The binder, a nanobody, covered a surface of helices and loops on a helix-turn-helix protein from Paenibacillus. That surface offered a small hydrophobic patch, several histidines and acidic residues, and a tryptophan. All structures and binding effects described here were computed, and none was measured.

Target sequence: MLPFTRSCPLLRLNLQERMQIETLLNSVISEMRDQPTGYSLRIRNLAIELLLFTARRMLNHQILPSEERSPIETKVTEVVRYINAHFGEPLPLDMISNHFYISKSYLSRVFKEITGFGYSEYVSITRIREAERLLRDTNWSIMQISEHCGFDNFSHFGKMFKKLTGLSP

Starting nanobody: QVQLQESGGGLVQPGGSLRLSCAASGSTLSNAAVGWYRQVPGKERELVATIDSEGDPLFADSARGRFTISRGNAKNTVYLQMNNLKPEDTAVYYCWSKSPGTPRGRTWGQGTQVTVSS

Co-folded model of the target and the binder:
């Protein structure tokens, strides 16, 4: 349920609210300009913050139940946190879905709906961000870095690294 | 440096149980993630279960509800308890470990045969 389907399409902002919006928009512009690894995920998160800000302003004009936040959004957040902490380990979707007591097909769908990325894609992005850091900060071989980051196949690592960064590792 | 040895495989009837062991020499497994793969000849290997350094397990669909994974008291051993075994569980089972903060990938054992046959 989206508040915009039942609310006025225009918002009037006070100074403090305008400054908050400007801060979020400047962050989006910076991510688009500099395009660090994972920038599309960061931009999606910033867009979600903007949607929450506007939804809260619209709800202040029309009272809506505060309980519209889904338990599944909480569960997907827990999955994302788990990936961020364990990406160097195998993370097949069926094993994660079993760990969080959610069906594989349902998790796959809601993960994409909430994060904007497929589950496997998100894991790869997270691993590639760490691979970039290690290439910069260590003298490890490229093969060692790929294995450390959780890739089982070096050819797949090279292909994914180029896809996500635009550079060969 | 670290060497892994699987044991506990063998022939068992359907519905039976086996307890596989993965023992490390040259190091402990207490800070390592440890897991089990299985492979049927001619097929891709399948991840079965893992246990992280905190003792938090993950299970594949094929193992859920039938297998458990745990760390031994000696801190260098991980066990896979397999219950209600089925013919499709027949495979070579390999353990692996991965220590945090090292340039090495996963270390693998040599495998142990599990055969579920009437």
């Amino acid at each position: 349920m989206l508040p915009f389907t039942r609310s006025c399409p225009l918002l009037r902002l006070n100074l403090q609210e305008r400054m908050q919006i400007e801060t979020l928009l400047n962050s989006v512009i910076s991510e688009m300009r500099d395009q660090p690894t994972g920038y599309s995920l960061r931009i999606r998160n910033l867009a979600i913050e903007l949607l929450l800000f506007t939804a809260r302003r619209m709800l202040n004009h029309q009272i809506l139940p505060s309980e519209e936040r889904s338990p599944i959004e909480t569960k997907v957040t827990e999955v994302v946190r788990y990936i961020n902490a364990h990406f160097g380990e195998p993370l097949p979707l069926d094993m994660i879905s079993n760990h969080f007591y959610i069906s594989k097909s349902y998790l796959s769908r809601v993960f994409k709906e909430i994060t904007g990325f497929g589950y496997s894609e998100y894991v790869s992005i997270t691993r590639i961000r760490e691979a970039e850091r290690l290439l910069r900060d260590t003298n490890w071989s490229i093969m060692q870095i790929s294995e450390h980051c959780g890739f089982d196949n070096f050819s797949h690592f090279g292909k994914m690294f180029k896809k996500l960064t635009g550079l060969s590792p | 440096q670290v060497q892994l040895q699987e044991s506990g495989g063998g022939l068992v009837q359907p519905g039976g149980s086996l307890r596989l062991s993965c023992a490390a020499s040259g190091s402990t497994l207490s800070n390592a993630a440890v897991g089990w793969y299985r492979q049927v000849p001619g097929k891709e290997r399948e991840l079965v279960a893992t246990i992280d350094s905190e003792g938090d397990p993950l299970f594949a669909d094929s193992a859920r509800g039938r297998f458990t994974i745990s760390r031994g008291n000696a801190k260098n051993t991980v066990y896979l308890q397999m219950n209600n075994l089925k013919p499709e569980d027949t495979a070579v089972y390999y353990c692996w470990s991965k220590s945090p903060g090292t340039p090495r990938g996963r270390t693998w054992g040599q495998g142990t045969q599990v055969t579920v046959s009437s």

Numbering runs sequentially along each chain, without an antibody scheme. At the start, the binder's CDR2 and nearby framework lay across the target from Y82 to K104, including the hydrophobic P90, P92 and M95, while CDR3 reached the target's W140 to D152 stretch. Each variant changed the binder's parent sequence, meaning the best design so far.

## Variant 1: positions 58 and 103

The changes were L to V at position 58 and P to H at position 103. In CDR2, L58 had rested against target Y82, M95 and H99; in CDR3, P103 had touched target W140 and Q144. The predicted verdict was reduced binding. No reliable pose emerged, so the loss could not be traced to either change.

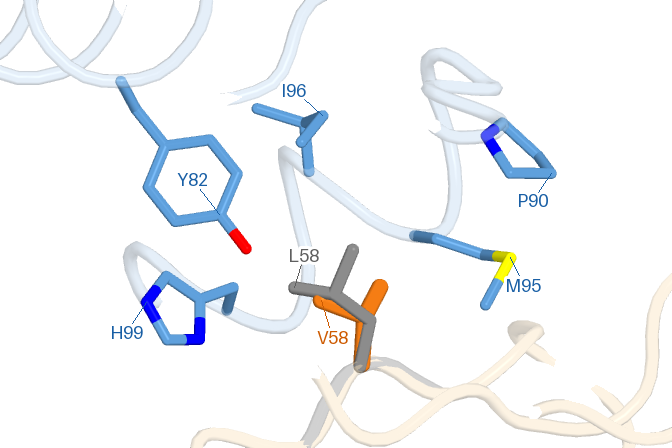
L to V at position 58, laid onto the parent's pose, with the old side chain gray, the new one orange, and target Y82, M95, H99 and neighbours blue. Dashes in these pictures mark polar contacts in a single prediction; the text follows the consensus of the predictions, so the two can differ.

## Variant 2: positions 102 and 106

CDR3 received T to P at position 102 and R to T at position 106. The T102 backbone had hydrogen-bonded to target H148, and R106 had formed a salt bridge with target D152. This variant was predicted to bind worse. It could not be placed with confidence; losing the charge pair or constraining the loop with proline may have been responsible.

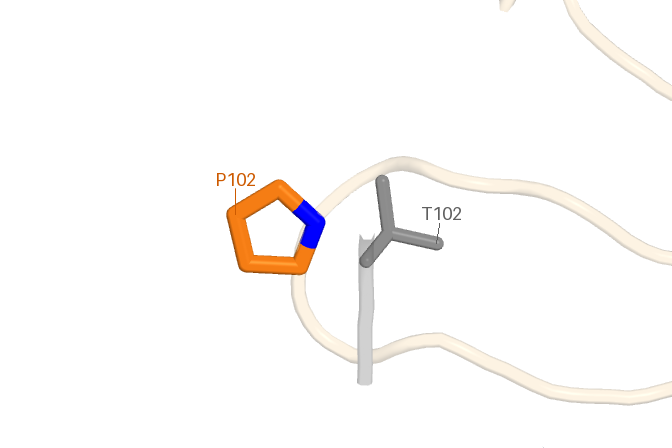
T to P at position 102, with no target residue near enough to draw.

## Variant 3: position 52

D to E at position 52 lengthened a CDR2 side chain that had hydrogen-bonded to target H86. This sharply lowered predicted affinity and left the pose uncertain. The extra methylene may have misaligned that bond or pushed negative charge toward target E89.

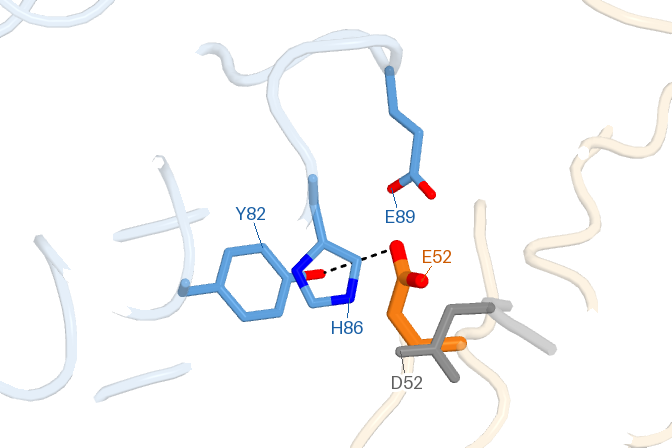
D to E at position 52, beside target Y82, H86 and E89.

## Variant 4: positions 52 and 99

D to N at position 52 came with S to D at position 99. D52 had bonded to target H86, while S99 in CDR3 had no lasting contact. With both in place, the binder was expected to bind far better, and this became the parent sequence.

N52 hydrogen-bonded to target Y82 and lay against target H86. Next to it, binder S53 gained backbone and side-chain hydrogen bonds to target E89, and binder E54 settled against target H86. D99 still made no steady contact. Removing a charge near target E89 without adding length could explain both this result and the glutamate result, although neither change was tested alone.

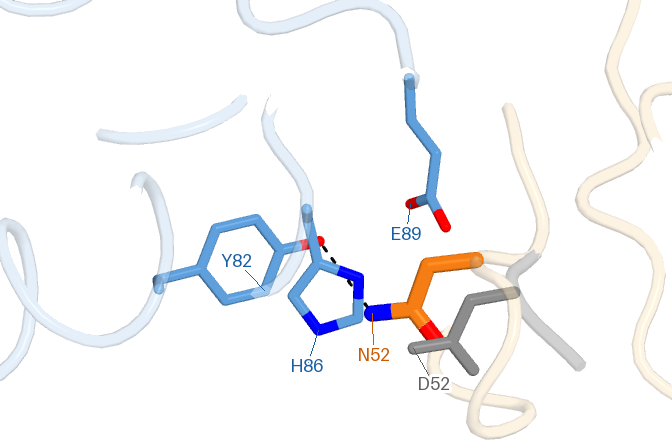
D to N at position 52, beside target Y82, H86 and E89.

## Variant 5: position 54

E to D at position 54 shortened a CDR2 residue that had touched and hydrogen-bonded to target H86. In predicted binding, it roughly matched the parent sequence, which was kept. Aspartate preserved both interactions, suggesting that either length could reach. Binder D56 also came against target H99, without evident benefit.

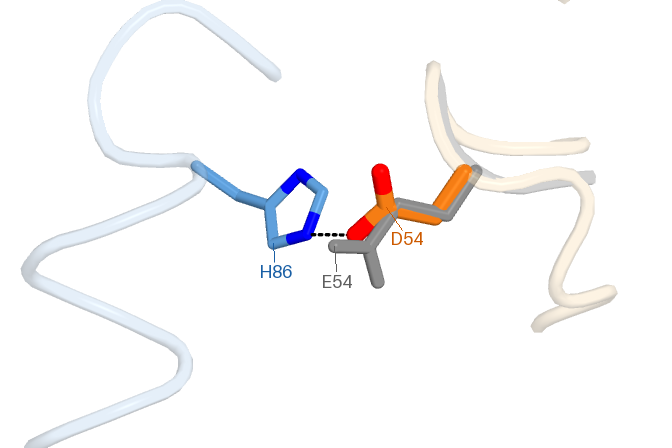
E to D at position 54, beside target H86.

## Variant 6: positions 58 and 106

L to V at position 58 was paired with R to H at position 106. These altered the contact with target Y82, M95 and H99 and the salt-bridge partner of target D152, respectively. The modelled interface was far less stable, with no dependable pose. Valine has less reach than leucine, and histidine is mostly uncharged, so either could have contributed.

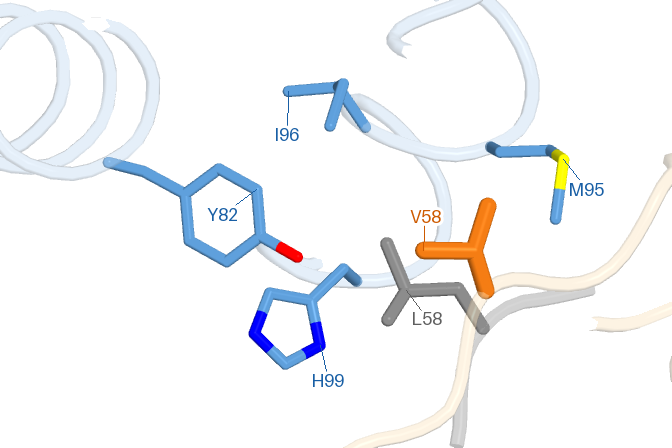
L to V at position 58, laid onto the parent's pose near target Y82, M95, I96 and H99.

## Variant 7: positions 54 and 58

E to T at position 54 accompanied L to Q at position 58. E54 had engaged target H86, and L58 had covered target Y82, M95 and H99. The computed verdict was greatly reduced binding. The pose was unresolved, but a polar amide may have suited leucine's site poorly, and threonine may have fallen short of target H86.

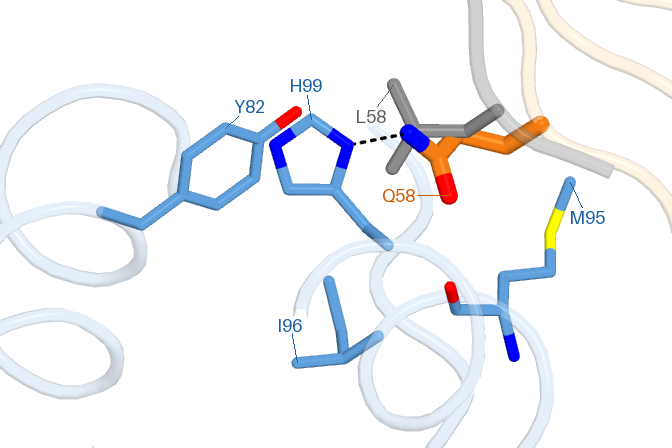
L to Q at position 58, near target Y82, M95, I96 and H99.

## Variant 8: position 103

P to W at position 103 enlarged a residue that had leaned on target W140. The variant was predicted to bind about as well and was not carried forward. Tryptophan touched target W140 and Q144, binder R106 gained a hydrogen bond to the backbone of target F151, and binder D56 met target H99. The site apparently had room for a large ring but did not reward it.

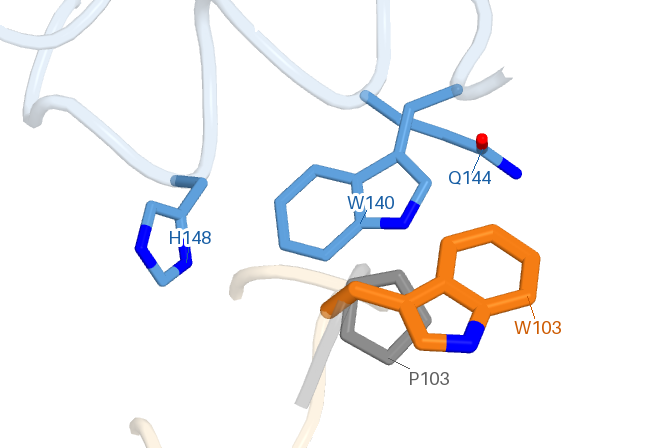
P to W at position 103, near target W140, Q144 and H148.

## Variant 9: position 58

L to T at position 58 was the only change, replacing the leucine against target Y82, M95 and H99. It lowered predicted affinity steeply, and no trustworthy pose remained. Together with the valine and glutamine variants, this suggested that the site needed both leucine's reach and its nonpolar character.

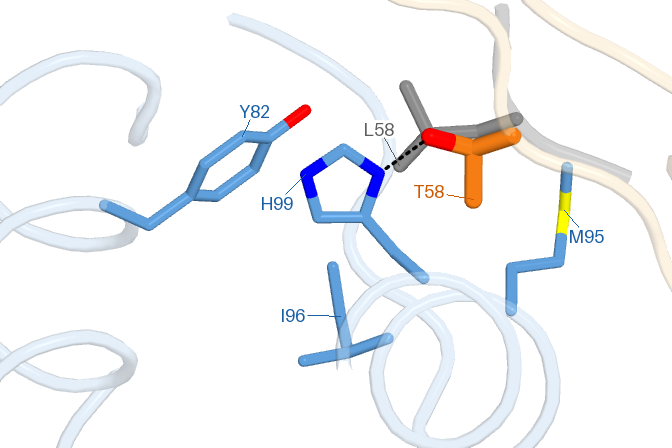
L to T at position 58, near target Y82, M95, I96 and H99.

## Variant 10: position 59

F to H at position 59 altered a CDR2 residue whose backbone had hydrogen-bonded to target N98. With histidine in place, expected binding was about the same, and the parent sequence stayed. The bond persisted, and binder D56 again touched target H99. A main-chain interaction probably depended little on which ring was attached.

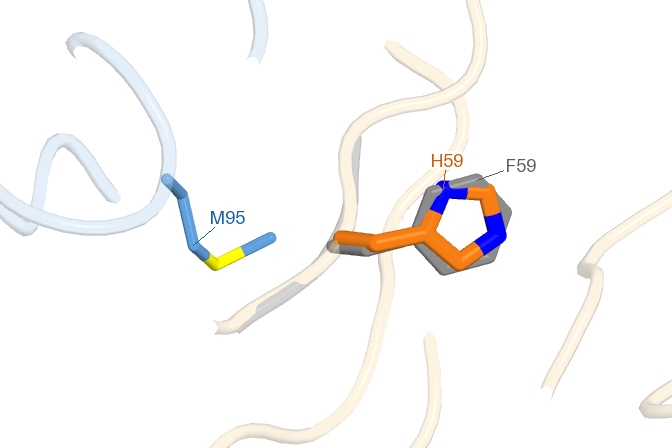
F to H at position 59, near target M95.

## Variant 11: position 96

W to F at position 96 shrank a CDR3 ring that had sat against target P90. The variant roughly equalled the parent sequence in predicted binding and did not replace it. Phenylalanine kept that contact, and binder D56 met target H99. A single aromatic ring seemed enough to cover the proline.

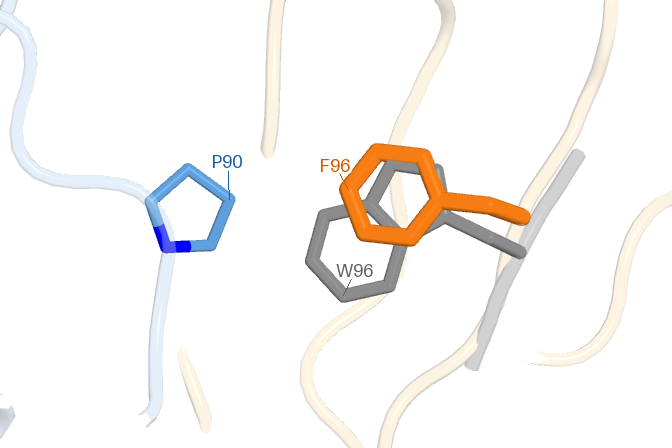
W to F at position 96, beside target P90.

## Variant 12: positions 56 and 103

D to P at position 56 was combined with P to L at position 103. D56 in CDR2 had only grazed target H99, while P103 had rested on target W140. The interface was predicted to be much less stable and could not be modelled reliably. Since position 103 had tolerated tryptophan, distortion of CDR2 by proline was a plausible cause, though leucine could not be excluded.

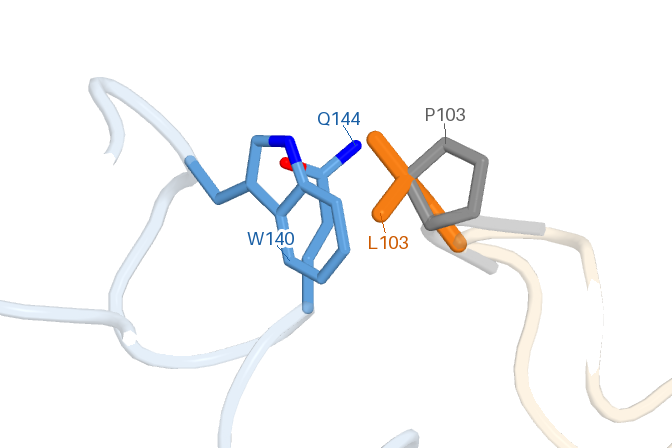
P to L at position 103, near target W140 and Q144.

## Variant 13: position 98

K to G at position 98 removed a CDR3 side chain that had hydrogen-bonded to the target backbone at G88, E147 and H148 and pressed against G88 and H148. The predicted verdict was much weaker binding. Glycine held no steady contact, binder T102 lost its bond to target H148, and binder D61 lost its packing against target D94. Lysine's long reach and charged tip had probably tied the two target segments to the binder.

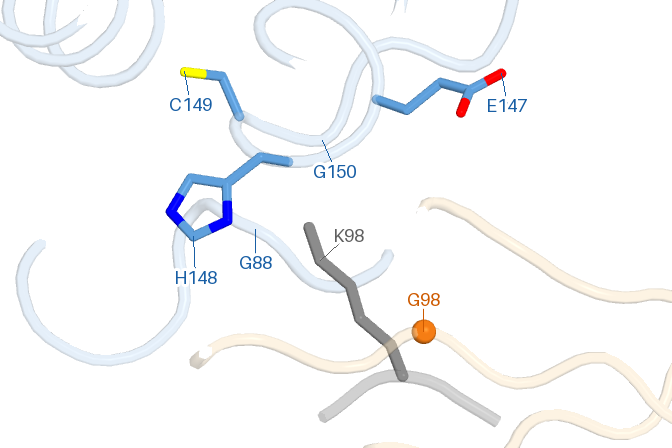
K to G at position 98, near target G88, E147 and H148.

## Variant 14: position 50

T to Y at position 50 enlarged a CDR2 residue that had touched target M95. This variant was predicted to bind better and became the parent sequence. Tyrosine lay against target P90 and M95 and hydrogen-bonded to the P90 backbone. Binder D56 and R106 also gained packing against target H99 and D152, respectively. The ring likely covered the hydrophobic patch more fully while its hydroxyl found a polar partner.

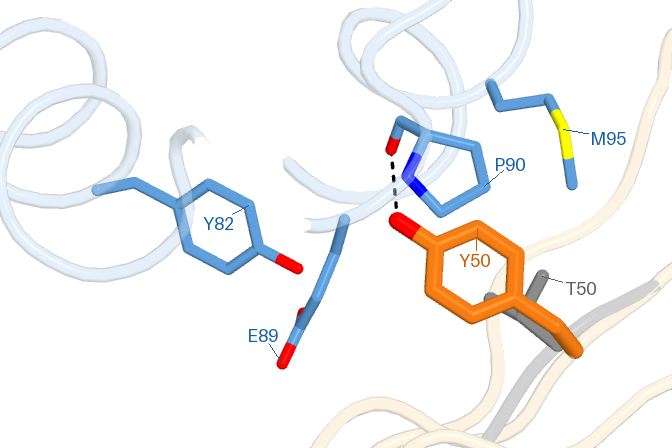
T to Y at position 50, near target Y82, E89, P90 and M95.

## Variant 15: position 50

Y to D at position 50 put a short acid in place of the ring against target P90 and M95. This greatly lowered predicted affinity. The binder adopted a different pose, with D50 hydrogen-bonding to target S141 and the backbone of target I142 and M143. The original patch, which had accepted threonine and tyrosine, probably disfavored a buried charge.

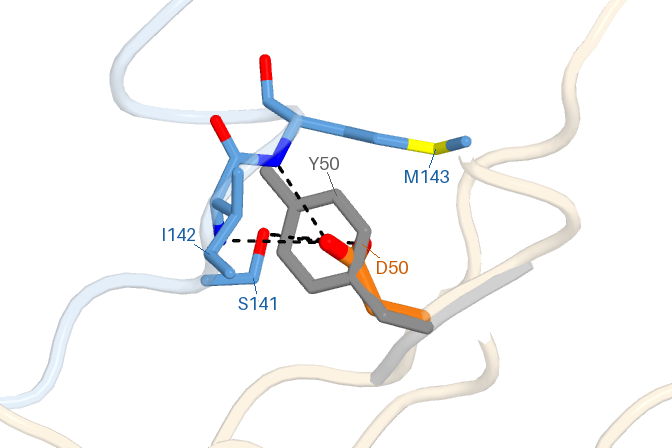
Y to D at position 50, with the parent laid onto the new pose near target S141, I142 and M143.

## What the target favored

The best design was variant 14, carrying T to Y at position 50, D to N at position 52 and S to D at position 99. It was predicted to bind far better than the starting nanobody, with a confidently modelled interface.

Final sequence: QVQLQESGGGLVQPGGSLRLSCAASGSTLSNAAVGWYRQVPGKERELVAYINSEGDPLFADSARGRFTISRGNAKNTVYLQMNNLKPEDTAVYYCWSKDPGTPRGRTWGQGTQVTVSS

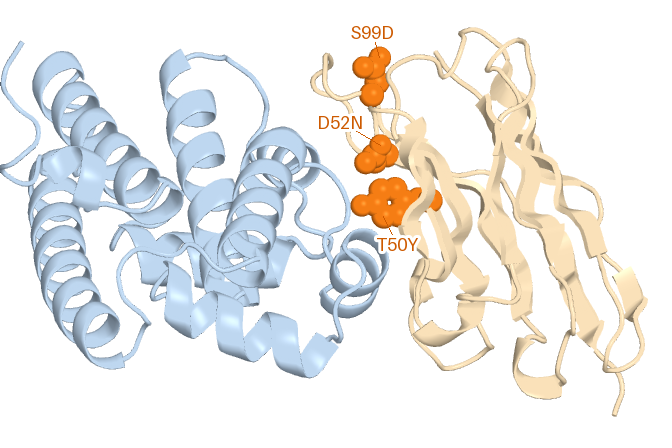
The final complex, with the target pale blue, the binder pale orange and side chains that differ from the start as orange spheres.

The predictions favored a binder with tyrosine at position 50 over target P90 and M95, leucine at 58 against target M95 and H99, and lysine at 98 bonding to the target backbone. Paired changes gave less direct support to a neutral amide at 52 near target Y82 and H86, and to arginine at 106 facing target D152. Binder positions 54, 59, 96 and 103 each accepted an alternative without clear gain.

The predictions argued against glutamate at 50's neighbour in CDR2, position 52, and against aspartate at 50, shorter or polar side chains at 58, and glycine at 98. New prolines at 56 and 102 were also suspect, although neither was tested alone.